The target is an SCP2 domain-containing protein from Alphaproteobacteria.

Target sequence: MTSSEKLRHGTAAWFEMVGRAMCDAASHARLPNTLTVSLVERYTDGTALPNGLIQGLRFDIVSGSPTFRAGALPDERGDITIEITTAAARSLNLLLSTDPAYAATADHFLRSGAMRVDGDLSKLGAWLALVHDPIVARTL

Starting nanobody, numbered sequentially along the chain: EVQLVESGGGQVETGGSLRLSCQASGSVSLIRRNAWFRQRPGKEREFVATISVSDGSTTYGSSVKGRFTISRDNAKSTVYLQMNSLKPEDTAVYYCYADTRRRPSWGQGTQVTVSS

Every structure here is computed rather than measured, so each effect on binding is a prediction.

What happens with R33W+R101T? Predicted binding is sharply reduced. In the starting design, R33 of CDR1 lies against target L73, hydrogen-bonds to P74's backbone and forms a salt bridge with D75, while the backbone of R101 in CDR3 bonds to target S38 and R58. The edited binder cannot be placed reliably. Tryptophan cannot keep the salt bridge, but either edit could be responsible.

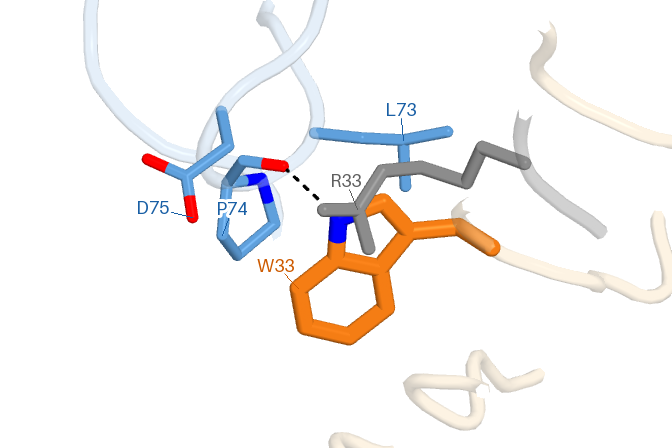
R33W beside target L73, P74 and D75, with the old side chain gray, the new one orange and target residues blue. Dashes in these pictures mark polar contacts in a single prediction; the description keeps to bonds found in a majority of the models.

How does S52R+R103I fare? It comes out ahead in the prediction and becomes the current lead. In CDR2, serine makes no steady contact, whereas the longer, positive arginine forms a salt bridge with target D75. In CDR3, position 103 trades contact with target V62 for T36. The new charge pair is a plausible cause, though neither edit is tested alone.

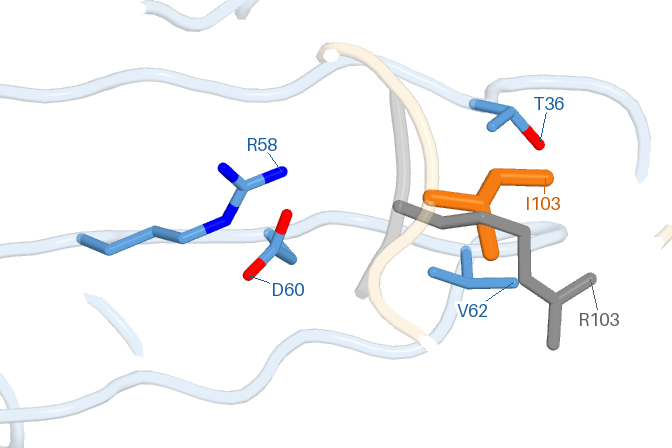
R103I with target T36, R58, D60 and V62.

What does I31L+P104L do? It is predicted to stabilize the complex, and both edits carry forward. CDR1 position 31 has no steady contact either way. In CDR3, P104 rests on target D60, while L104 rests on R58. Binder F37 gains contact with target L73, but binder Y97 loses its hydrogen bond to R69 and binder D99 its salt bridge with R58. Better nonpolar packing may outweigh those losses.

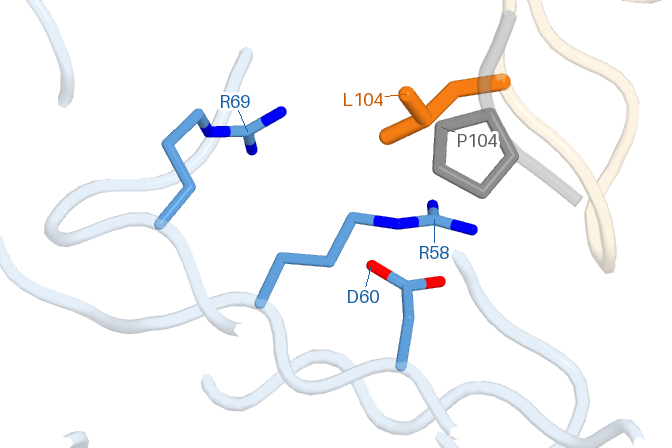
P104L with target R58, D60 and R69.

And R101E? The modelled interaction gets stronger, so this design becomes the current lead. Both residues use their backbone to bond with target S38 and R58, and both lie against R77 and G78. Arginine, however, puts a positive charge beside target R77. Glutamate probably helps by removing that repulsion, since no new salt bridge appears.

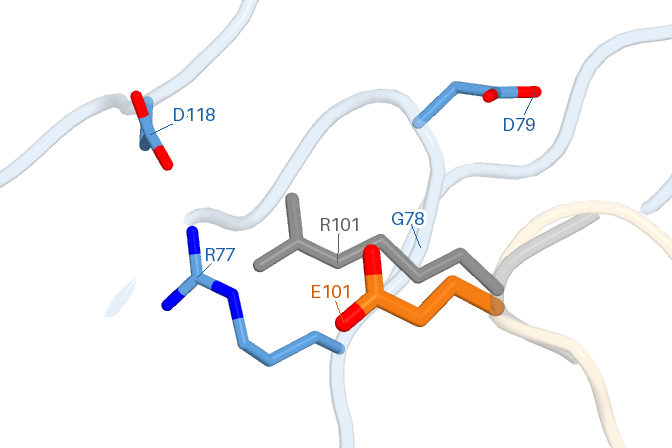
R101E with target R77, G78, D79 and D118.

What follows from Y97W, in CDR3? It is predicted to destabilize the complex severely. Tyrosine sets its ring against target L73 and hydrogen-bonds to E76. With tryptophan, no dependable binding arrangement emerges. Its larger ring lacks the hydroxyl, so aromatic character alone seems insufficient.

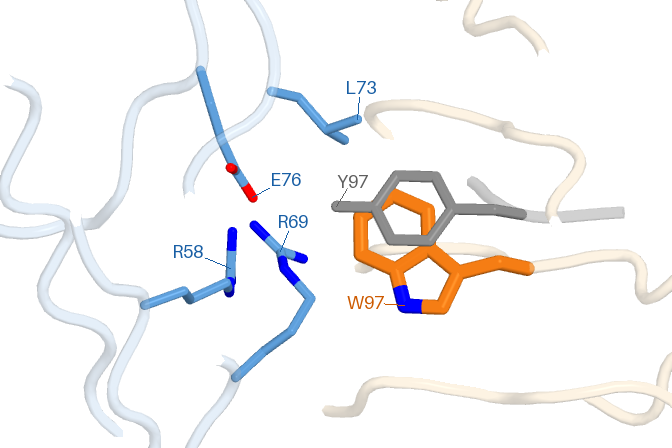
Y97W with target R58, R69, L73 and E76.

Where does D99L+L104F land? Far behind the current lead in the prediction. Removing D99 from beside the similarly charged target E76 might seem helpful, but the binder docks differently. L99 meets target L121 and S122, and F104 leaves target R58 for S97, Y102 and H132. The added hydrophobic surface may favor another patch.

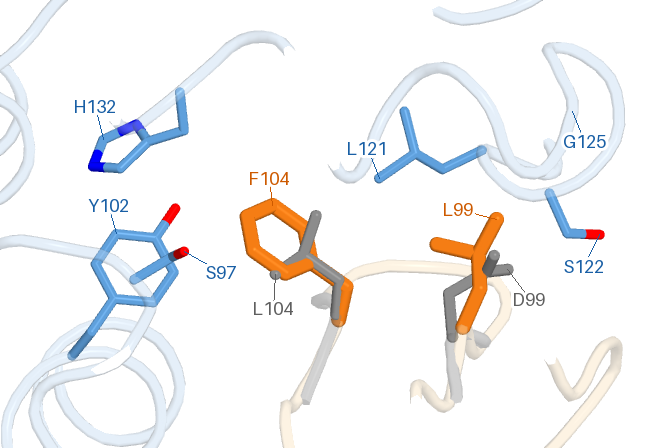
D99L+L104F with target S97, Y102, L121, S122 and H132.

What about Y97R? The modelled interaction gets much weaker. Arginine could in principle pair with target E76, but the binder changes orientation and R97 lies against target A129. As with tryptophan, the likely problem is losing a side chain that fits both L73 and E76.

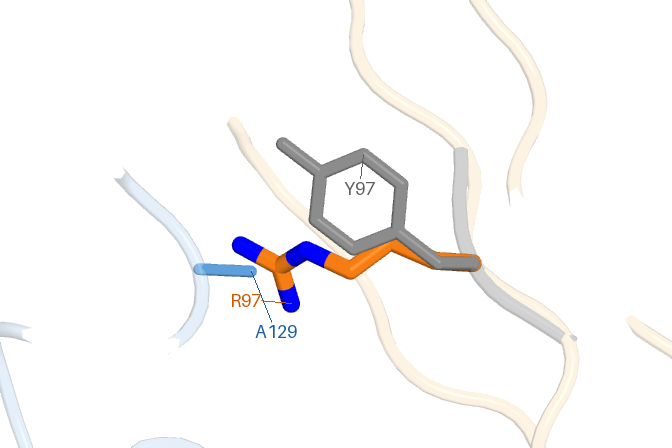
Y97R with target A129.

How does Y97R+D99Y compare with the current lead? Predicted binding is greatly reduced. Y97's links to target L73 and E76 are given up, along with D99's charge near E76, and the binder's placement becomes uncertain. A tyrosine at 99 does not make up for Y97R.

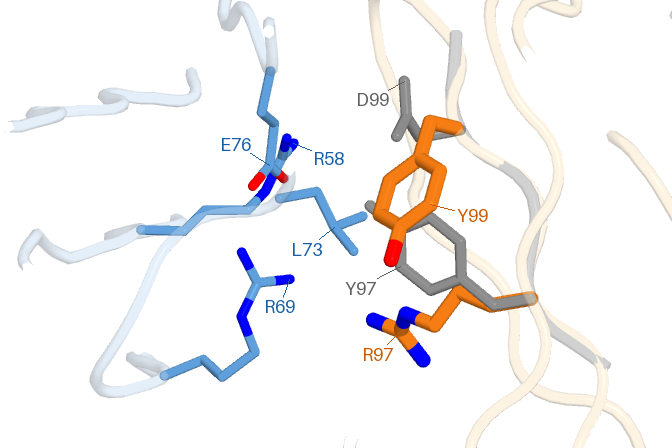
Y97R+D99Y with target R58, R69, L73 and E76.

What comes of Y97F+L104K? The design falls far behind in the prediction. The binder reorients, with F97 on target A129 and K104 on target L128. Phenylalanine lacks the hydroxyl that bonds to target E76, and lysine would bring positive charge toward target R58. Either could upset the original fit.

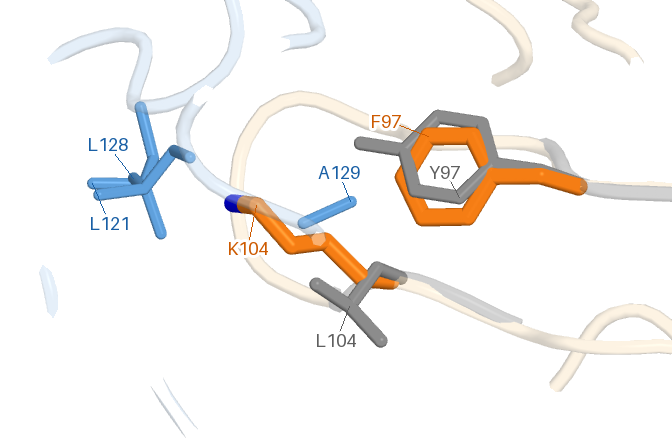
Y97F+L104K with target L121, L128 and A129.

What is the effect of R52H+L104E? The modelled interaction weakens drastically, with no trustworthy placement. Histidine is shorter than arginine and mostly neutral, a poor substitute in the salt bridge with target D75. Glutamate might complement target R58, but it replaces leucine's packing there and sits near acidic D60. Their separate effects are unknown.

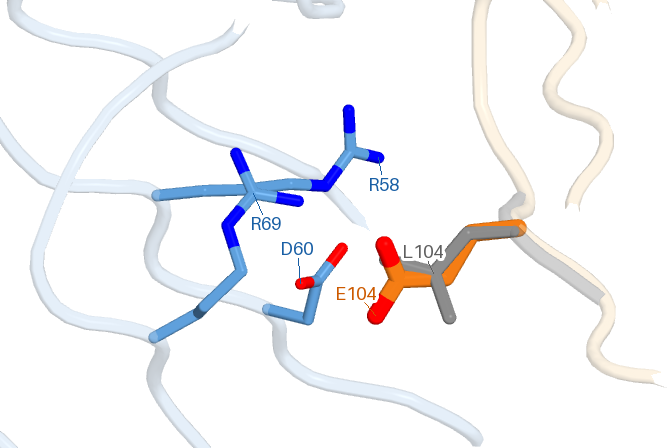
L104E with target R58, D60 and R69.

How about T50D+D99G? The pair is predicted to destabilize the complex heavily. T50 of CDR2 originally rests on target P74. The binder now sits differently, with D50 against target A126 and G99 only grazing target S122. A charge may suit the proline surface poorly, and glycine may loosen CDR3.

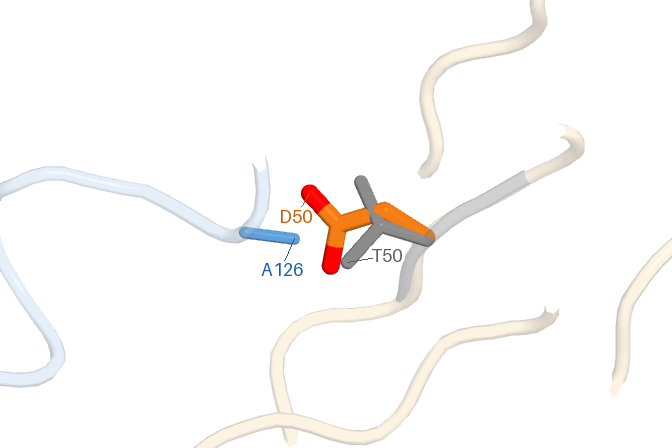
T50D with target A126.

What does T50L+R102N bring? Much reduced predicted binding. Leucine adds bulk where threonine meets target P74. In CDR3, R102 lies along target T36, forms a salt bridge with D79 and bonds through its backbone to R58. Asparagine lacks that reach and charge, which may be why the model cannot settle the binder.

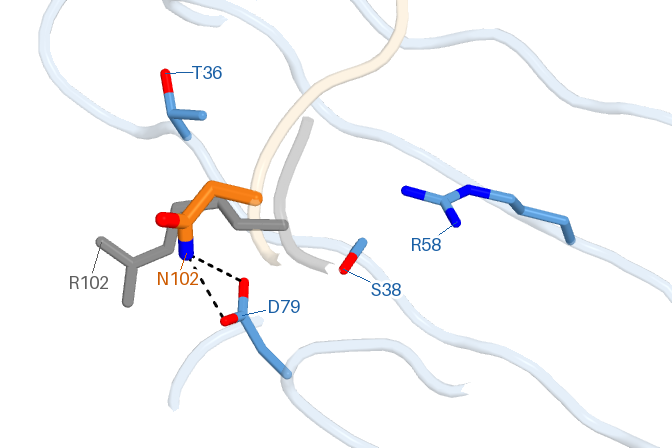
R102N with target T36, S38, R58 and D79.

What happens with R52K+E101H? The modelled interaction is far weaker. The binder shifts, and neither new residue keeps a steady contact. Lysine retains the charge but not the salt bridge with target D75, and H101 loses the backbone bonds to target S38 and R58. Arginine's geometry may matter at 52, though the histidine could equally drive the shift.

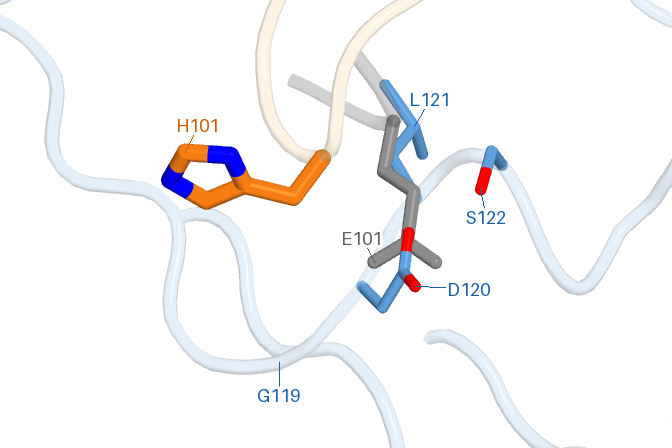
E101H with target G119, D120, L121 and S122.

How does T59G+L104E do? It comes out far behind in the prediction, without a credible arrangement. Glycine removes the CDR2 side chain resting on target P74, and glutamate again replaces the leucine on target R58. Both designs containing L104E fare poorly, which casts suspicion on it without isolating it.

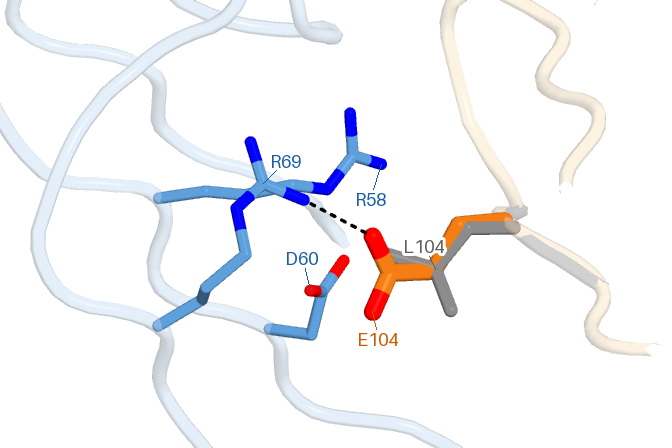
L104E with target R58, D60 and R69.

What about I103L? Predicted binding is essentially unchanged, and the current lead keeps isoleucine. I103 only brushes target T36 and R58, while leucine lies against T36 and V62. The closer contact brings no clear gain, suggesting that either hydrophobic shape serves.

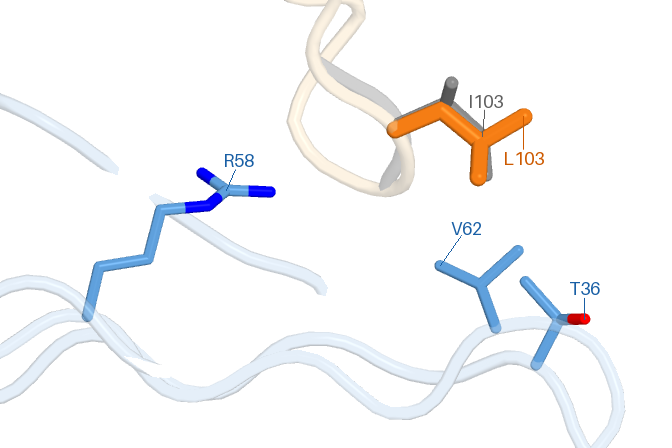
I103L with target T36, R58 and V62.

And T59V? The modelled interaction stays about the same, so threonine is retained. Both side chains rest on target P74. Valine has a similar shape with a methyl in place of the hydroxyl, so that hydroxyl appears dispensable.

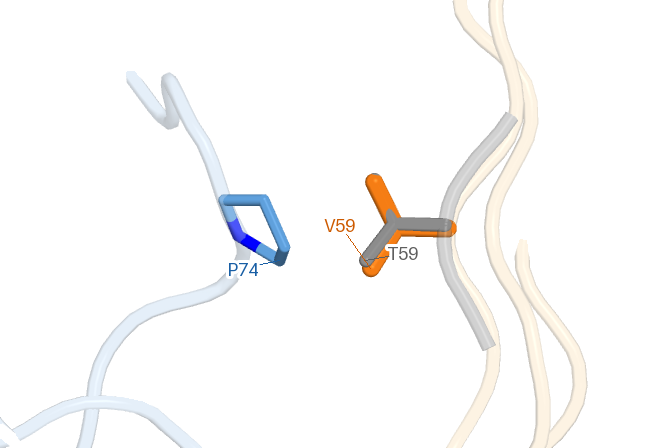
T59V with target P74.

What results from T50I+R102A? Predicted binding is steeply reduced, and the binder's position is unresolved. Isoleucine enlarges the residue facing target P74, while alanine removes the arginine that reaches target T36 and D79. As with T50L+R102N, crowding and a lost salt bridge are both possible causes.

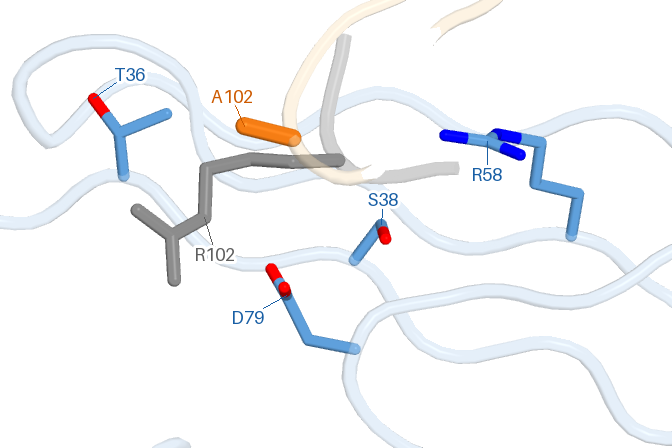
R102A with target T36, S38, R58 and D79.

The best design overall carries I31L+S52R+R101E+R103I+P104L. It comes out far ahead of the start in the prediction, with a confidently modelled interface.

Final sequence: EVQLVESGGGQVETGGSLRLSCQASGSVSLLRRNAWFRQRPGKEREFVATIRVSDGSTTYGSSVKGRFTISRDNAKSTVYLQMNSLKPEDTAVYYCYADTERILSWGQGTQVTVSS

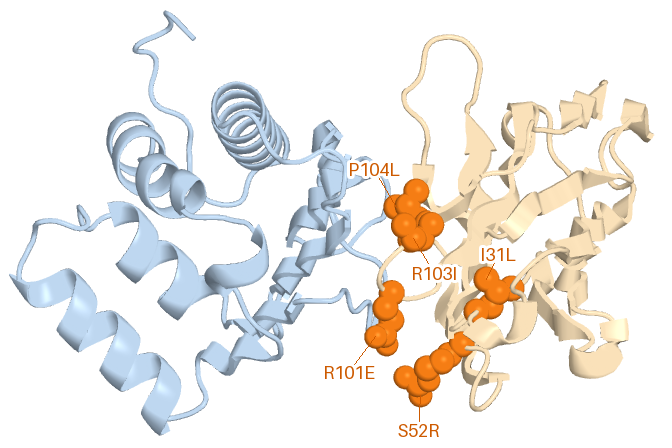
The final complex, with the target pale blue, the binder pale orange and side chains that differ from the start as orange spheres.

So what does this target want from a binder? The predictions favor nonpolar packing around its L53, L73 and P74, bordered by well-placed polar partners. Framework F37 and F47 cover target L53 and L73, with F47's backbone bonding to target N51. Binder R33 lies on L73 and bonds to the backbone of P74 and D75, while small side chains at 50 and 59 rest on P74. Tyrosine is favored at 97, where it joins target L73 and E76.

The favored designs also place arginines at 52 and 102, facing target D75 and D79, and leucine at 104 against target R58. The backbone at 101 and 102 bonds to the target's strands, and glutamate beats arginine at 101, beside target R77. Position 103 accepts isoleucine or leucine, and 59 accepts threonine or valine.

The predictions argue most directly against replacing Y97 or putting positive charge beside target R77. They also discourage changing R33, T50, R52, D99, R102 or L104, although that evidence comes only from paired edits. Even D99, despite its like charge near target E76, is never replaced with a predicted gain.